# Mutating a minibinder against ubiquitin-related modifier 1

The target is ubiquitin-related modifier 1 homolog from Metakinetoplastina.

Target sequence: MSNHNHITVQFAGGCELLFAKQTSLQLDGVVPTGTNLNGLVQLLKTNYVKERPDLLVDQTGQTLRPGILVLVNSCDAEVVGGMDYVLNDGDTVEFISTLHGG

Starting binder sequence: SKPEIVERAIRGLFKKLQKVADKLGGVEIVIPYDLPIDPNFKVEFEVKYESKDPEVLKEVEKLKIILYNTLKQFIEMALKQ

Folding the sequences together gives this model.
Amino acid sequence: MSNHNHITVQFAGGCELLFAKQTSLQLDGVVPTGTNLNGLVQLLKTNYVKERPDLLVDQTGQTLRPGILVLVNSCDAEVVGGMDYVLNDGDTVEFISTLHGG
Amino acid sequence: SKPEIVERAIRGLFKKLQKVADKLGGVEIVIPYDLPIDPNFKVEFEVKYESKDPEVLKEVEKLKIILYNTLKQFIEMALKQ
């Protein structure tokens, strides 16, 4: 019954502060198969962010805040289709803030 | 054209990673002015830094890895069409 993925999520550049200074989360069996990067962001916002969700997502709450670099397996997510990339089992996703507090 | 689209994506990558490098202090990503896209294109970049701080050194190595992996994928995409 493996309808869920094993996803490692990492934070850097200040993003970790939104998650109680955790630099890594191991999401085993909680990310449904077929979830894309936008879906992962929503899952993190709803279930894992500890403060200031407005610094993770934009004003609509629907998309990642501008200025956060997203990597999939150490590659800029843009090479795999950006936020529409459908996660694969074992993926490592990293969120790096590129902005000074803003 | 496809080569121009890939070149813009590569330049965009460098801009994003330079913003990350700026937060480390004294870290500069140096890239070739011309970025030809061809089957034998080898991406030559340099990450210049003076810091001896182990955390900065760790982040510099991470930047090199991100640059290498992402550029390799962009070039492979360009070669597939």
């Amino acid at each position: 019954m493996s309808n869920h993925n094993h996803i490692t999520v990492q934070f850097a550049g200040g993003c970790e502060l939104l998650f109680a200074k955790q630099t890594s989360l191991q999401l085993d069996g909680v990310v449904p198969t077929g979830t894309n990067l936008n879906g992962l962001v929503q899952l993190l916002k709803t279930n894992y962010v500890k403060e200031r969700p407005d610094l993770l997502v934009d004003q609509t709450g629907q998309t990642l805040r501008p200025g956060i670099l997203v990597l999939v397996n150490s590659c800029d997510a843009e090479v795999v289709g950006g936020m529409d990339y459908v996660l694969n089992d074992g993926d490592t996703v990293e969120f790096i803030s590129t902005l000074h507090g803003g | 054209s496809k080569p121009e689209i890939v070149e813009r994506a590569i330049r965009g990558l460098f801009k994003k990673l330079q913003k990350v490098a700026d937060k480390l202090g004294g870290v500069e990503i140096v890239i070739p002015y011309d970025l030809p896209i061809d089957p034998n294109f080898k991406v030559e970049f340099e990450v210049k830094y003076e810091s001896k701080d182990p955390e900065v050194l760790k982040e510099v190595e991470k930047l090199k890895i991100i640059l290498y992996n992402t550029l390799k994928q962009f070039i492979e995409m360009a070669l597939k069409q």

Nothing here is measured: every structure and every effect on binding is a computational prediction.

## V20F

The predicted verdict on V20F is that it destabilizes binding relative to the parent, meaning the best design so far, here the starting sequence. V20, on the binder's first helix, rests against I96 in a target strand. With phenylalanine there, the binder has no reliable placement on the target. A rigid aromatic ring may fit poorly where the aliphatic valine sits, and V20 stays.

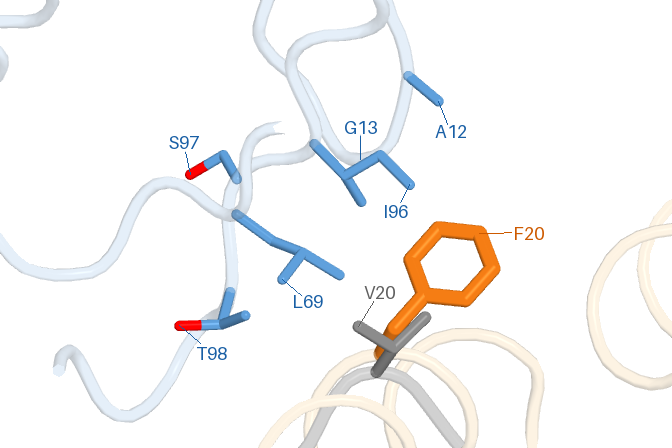
V20F, with the old side chain in gray, the new one in orange and target residues, including L69, I96 and T98, in blue. Here and below, any dashes link polar atoms that lie close in one sampled model; only those that persist from model to model count as bonds in the text.

## I66M

The binder bearing I66M is predicted to stick to the target less well than the parent. I66, on the second helix, makes a hydrophobic contact with the target's strand residue L71, whereas the mutant's position is uncertain. Methionine is also nonpolar, but its longer, more flexible chain may lack the shape this spot needs. The parent keeps I66.

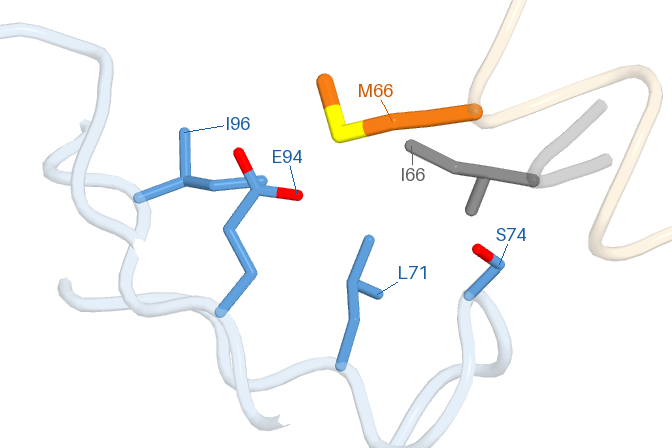
I66M beside target residues L71, S74, E94 and I96.

## T70L

What T70L does, basically, is reduce predicted binding. T70, on the binder's second helix, lies against the target's loop residue D76 and hydrogen-bonds to its backbone. Leucine has no hydroxyl to make that bond and takes up more room, either of which could explain why no convincing complex emerges. Threonine is retained.

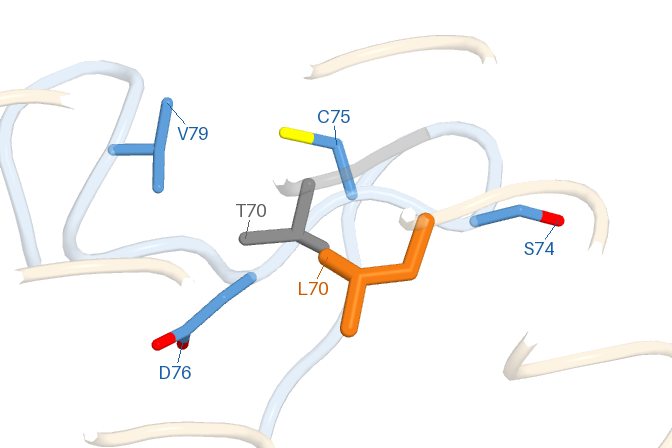
T70L with target residues S74, C75, D76 and V79.

## N69F

N69F leads to a loss of predicted affinity. The binder's N69, on the second helix, only grazes the target loop at N73, S74 and C75, yet the phenylalanine mutant cannot be placed with confidence. A large nonpolar ring may be a poor partner for the loop's polar groups. The mutation is dropped.

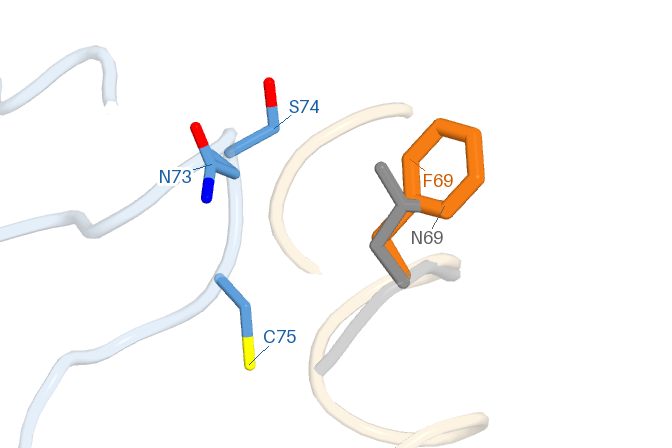
N69F next to target residues N73, S74 and C75.

## N69G

Here N69G is examined, and modelled binding is diminished by it. Glycine removes the side chain that brushes target residues N73, S74 and C75, and the binding arrangement becomes uncertain. Bulk alone therefore cannot explain this position. Asparagine's amide may be useful, and glycine may also loosen the helix. N69 remains.

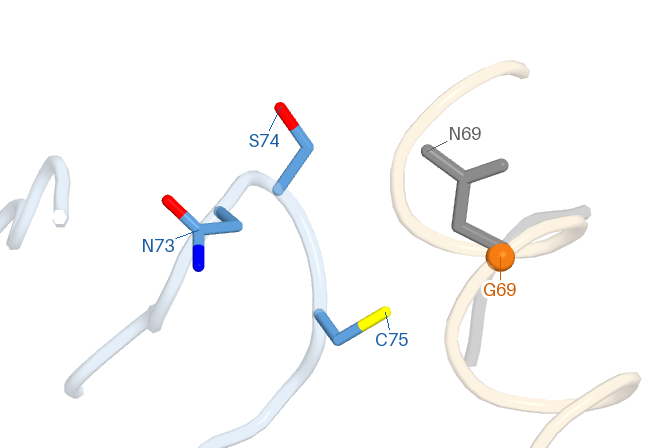
N69G laid onto the parent's pose, near target residues N73, S74 and C75.

## M77N

With M77N, the computed interface is likely far better than the parent's. Methionine, on the binder's second helix, leans on V79 in a target helix; asparagine instead hydrogen-bonds to that residue's backbone. The binder's T70 also gains contact with target V79. A short polar side chain making a directional bond plausibly seats the helix more precisely than flexible methionine does. This mutant becomes the parent.

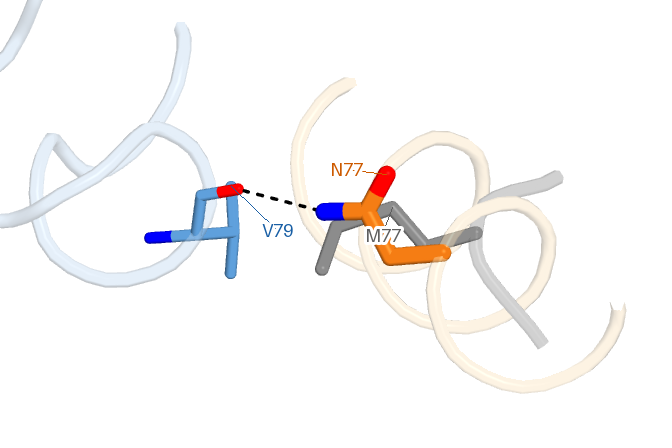
M77N alongside target residue V79.

## K19A

K19A is judged about neutral for predicted binding. K19, on the binder's first helix, lies against the target's loop residue T98, which alanine hardly reaches. Giving up most of this contact costs little, suggesting that it contributes little to the interface. With no advantage to alanine, the parent remains the M77N design.

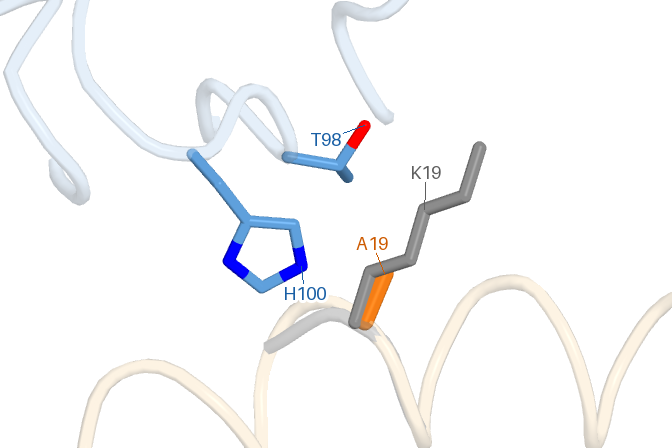
K19A near target residues T98 and H100.

## F74I

The binder bearing F74I is expected to hold the target better than the parent does. Both side chains at this second-helix position touch target V79, so the contact changes lie elsewhere. Binder N69 gains a hydrogen bond to the backbone of target S74, binder Q73 reaches target V80, and binder L13 loses contact with target D76. The smaller isoleucine may let the second helix settle closer. M77N/F74I is carried forward.

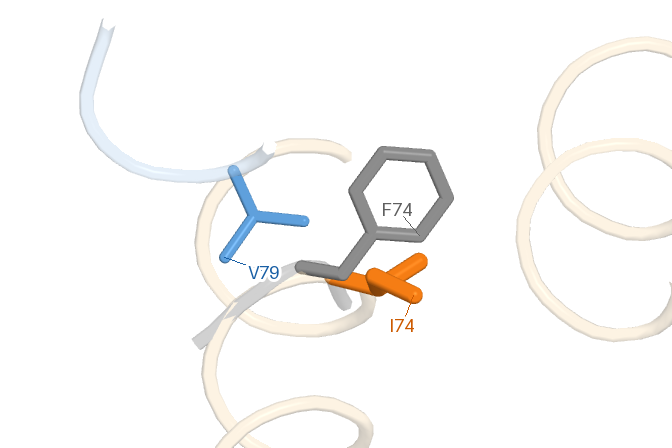
F74I beside target residue V79.

## F14H

In essence, F14H boosts predicted binding. Neither phenylalanine nor histidine at this first-helix position makes a lasting contact with the target. Elsewhere, binder L13 regains its contact with target D76, while binder V20 eases away from target I96. These contacts do not explain the gain, though an indirect effect on how the helices sit is possible. The parent is now M77N/F74I/F14H.

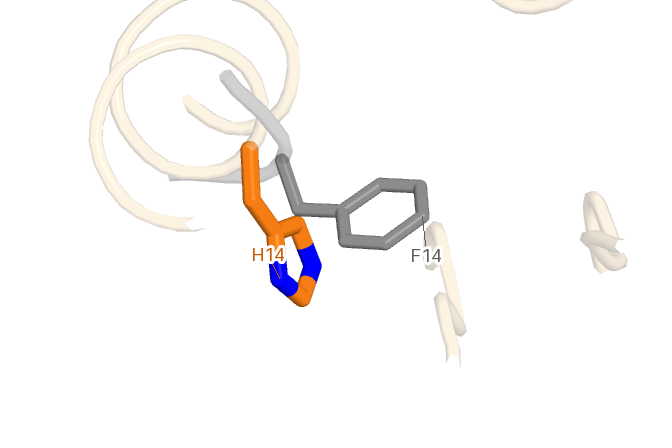
F14H, with no target residue close enough to be drawn.

## L13N

L13N brings a large loss of predicted affinity. L13, on the binder's first helix, rests against target D76, and the asparagine mutant has no dependable bound position. Although aspartate is charged, a polar neighbor does not necessarily suit it. Leucine may provide useful nonpolar packing while also supporting the helix better than asparagine. L13 is kept.

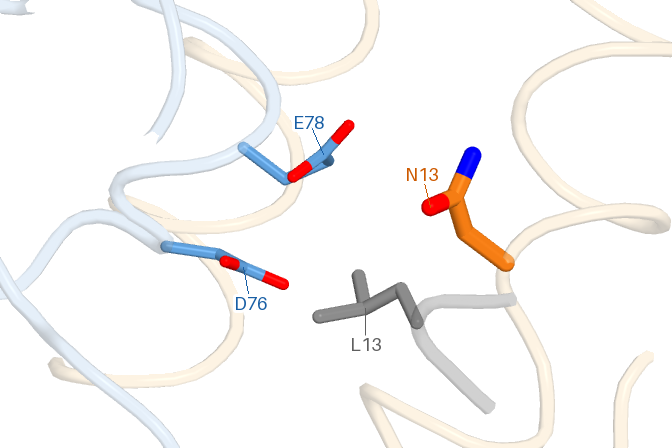
L13N laid onto the parent's pose, with target residues D76 and E78.

## K16Y

When K16Y is examined, modelled binding is greatly diminished. K16, on the binder's first helix, does two jobs: it lies against the target's strand residue L69 and forms a salt bridge with target D76. Tyrosine replaces the positive charge with a bulky neutral ring, and no trustworthy complex results. Lost charge pairing, crowding or both could be responsible. Lysine stays.

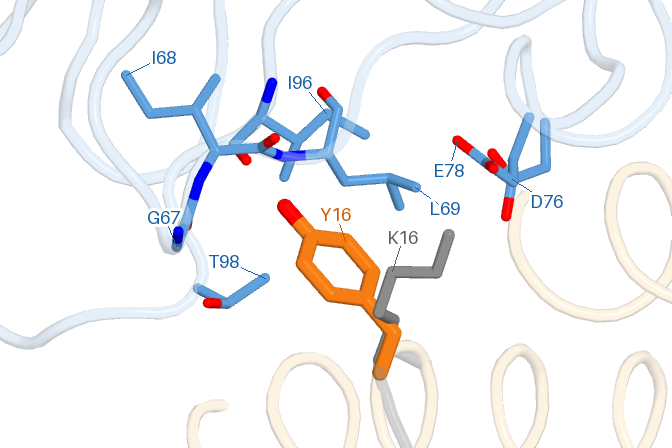
K16Y laid onto the parent's pose, among target residues including L69, D76, E78 and I96.

## I66L

The computed interface for I66L is likely worse than the parent's. Leucine preserves the contact with target L71 and also reaches target C75 and D76, so a wider reach does not guarantee improvement. Taken with I66M, this suggests that the site prefers isoleucine's particular shape, branched close to the backbone. The parent is unchanged.

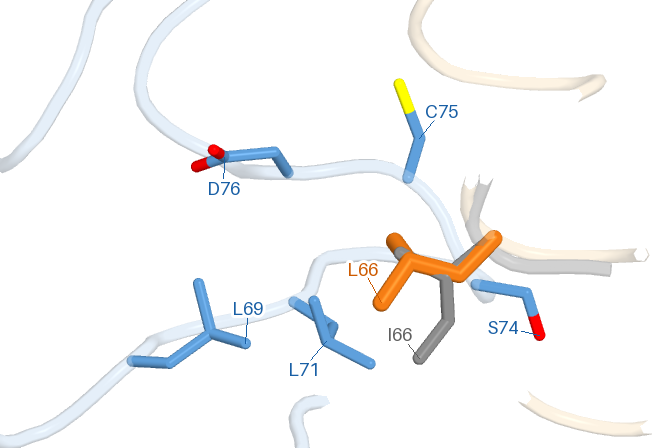
I66L with target residues including L71, C75 and D76.

## K16R

The verdict on K16R is roughly neutral for predicted binding. Arginine maintains both the contact with target L69 and the salt bridge to target D76, and additionally touches target E78. Set against K16Y, this supports the idea that a positive charge on a long, flexible chain is what matters. The added contact brings no evident benefit, so K16 remains.

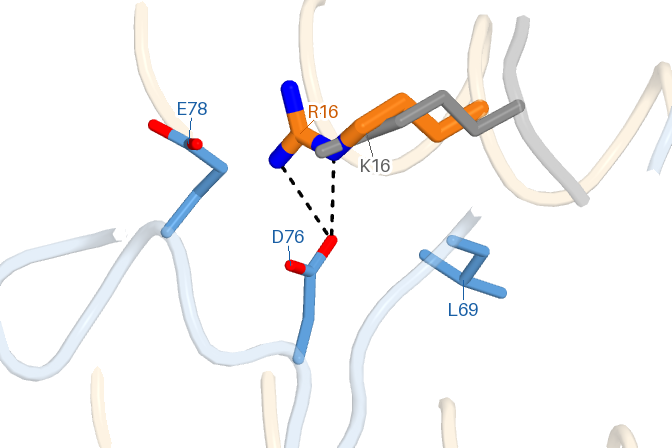
K16R near target residues L69, D76 and E78.

## V20L

The binder bearing V20L is predicted to stick about as well as the parent. In this parent, V20 only skims target L69, I96 and T98, while the longer leucine settles against I96 and T98. There seems to be room for a larger aliphatic group, without a reward for filling it. Phenylalanine's poorer showing may reflect its shape, although it is tested in a different parent. Valine is retained.

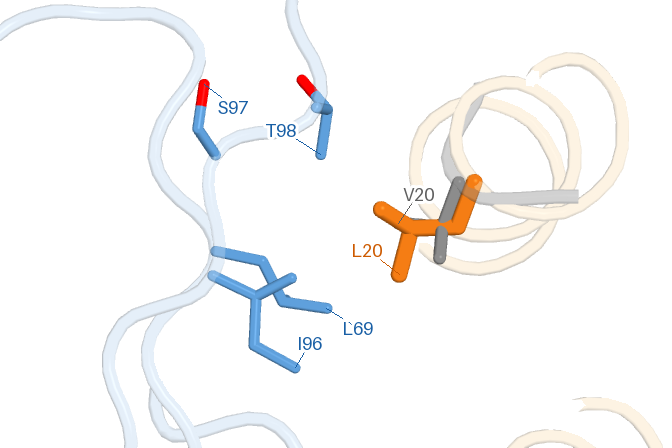
V20L beside target residues L69, I96, S97 and T98.

## K23M

K23M basically leaves predicted binding as it is. The parent's K23, on the first helix, hydrogen-bonds to the backbone of target G13, S97 and L99 and touches target T98. Methionine gives these up and simply rests against target G13. Lysine's bonds may yield little net benefit because water can satisfy the same groups. The mutation is not adopted.

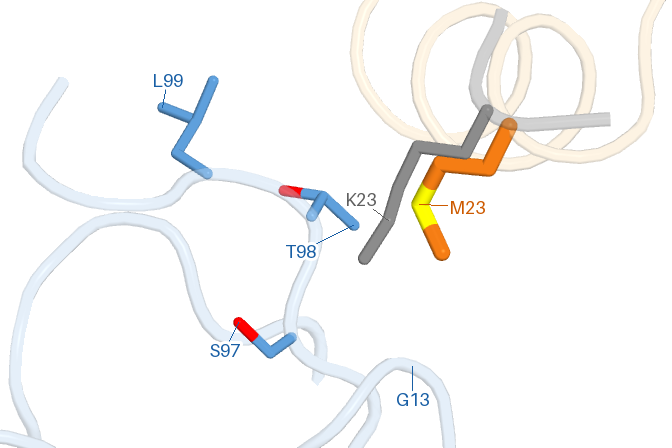
K23M with target residues G13, S97, T98 and L99.

## K23F

K23F gives approximate parity with the parent in predicted affinity. Phenylalanine cannot make lysine's hydrogen bonds to the target backbone and lies against target H100 instead. Charged, flexible nonpolar and aromatic side chains thus fare alike here, suggesting a permissive site with several possible resting places. K23 stays.

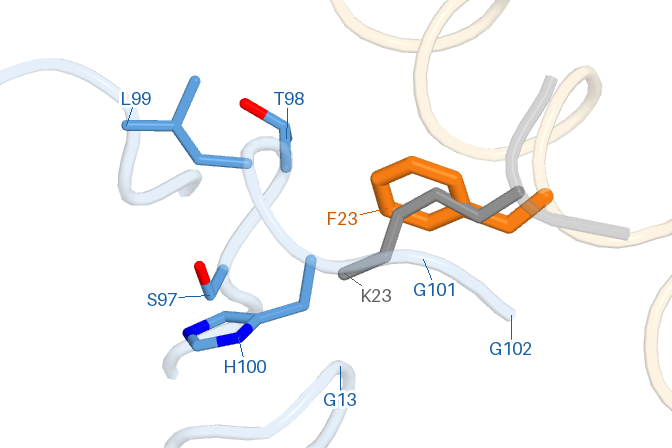
K23F among target residues including G13, S97, T98 and H100.

## L13I

Here L13I is examined, and computed binding is essentially unaffected. Isoleucine touches target D76 just as leucine does. Together with L13N, this suggests that binder position 13 depends more on nonpolar character than on where the side chain branches. The parent keeps leucine.

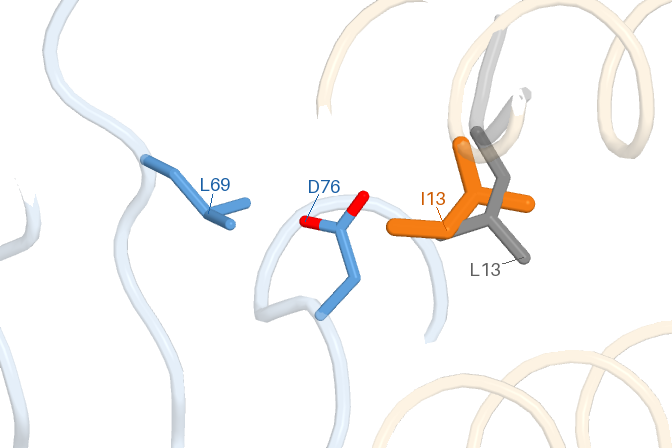
L13I next to target residues L69 and D76.

## T70D

With T70D, the modelled interface is likely far worse than the parent's. T70 hydrogen-bonds to the backbone of target D76 and fits against both D76 and V79; the aspartate mutant has no well-defined placement. A negative charge beside target D76 probably causes repulsion. Since uncharged leucine also does poorly, threonine's combination of small size and a hydroxyl seems important. It is retained.

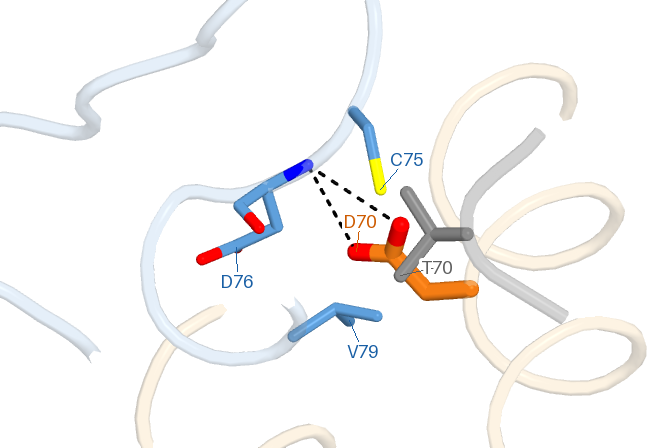
T70D beside target residues C75, D76 and V79.

## N69Y

The predicted verdict on N69Y is that it destabilizes binding. In this parent, N69 hydrogen-bonds to the backbone of target S74 and touches target C75. Tyrosine contacts both residues but loses the bond. As with phenylalanine and glycine, the likeliest reading is that a compact amide suits this loop better. The mutation is set aside.

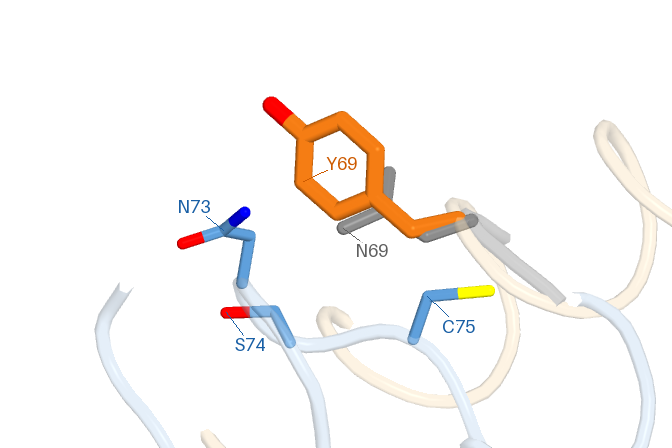
N69Y near target residues N73, S74 and C75.

## F14H/F74I/M77N

The best design overall carries F14H/F74I/M77N. It is predicted to bind far better than the starting design, and its interface is modelled with confidence.

Final binder sequence: SKPEIVERAIRGLHKKLQKVADKLGGVEIVIPYDLPIDPNFKVEFEVKYESKDPEVLKEVEKLKIILYNTLKQIIENALKQ

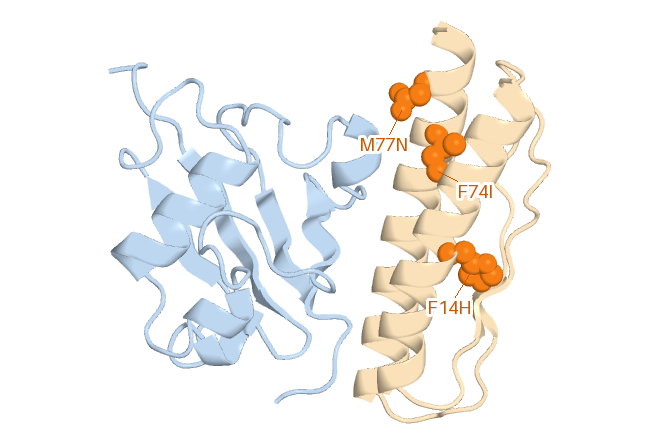
The whole final complex, with the target in pale blue, the binder in pale orange and the side chains changed by F14H/F74I/M77N as orange spheres.

## What this target wants from a binder

The predictions favor a second helix that meets the target's backbone with short polar side chains: binder N69 bonds to target S74, binder T70 to target D76, and binder N77 to target V79. Compact hydrophobic residues accompany them, with binder I66 on target L71 and binder I74 on target V79. Binder Q73 also touches target C75, V79 and V80, and binder K62 forms a salt bridge with target E94, but no mutant tests either.

On the binder's first helix, the predictions favor leucine or isoleucine at 13 and lysine or arginine at 16, both facing target D76. Histidine is preferred to phenylalanine at 14, despite making no steady contact. Other binder positions are more forgiving: 19 accepts alanine, 20 accepts leucine, and 23 accepts methionine or phenylalanine.

The binder changes predicted to weaken binding are asparagine at 13, tyrosine at 16, phenylalanine at 20, methionine or leucine at 66, phenylalanine, tyrosine or glycine at 69, and leucine or aspartate at 70. The largest predicted losses all arise at positions touching target D76, so its surroundings deserve the most care.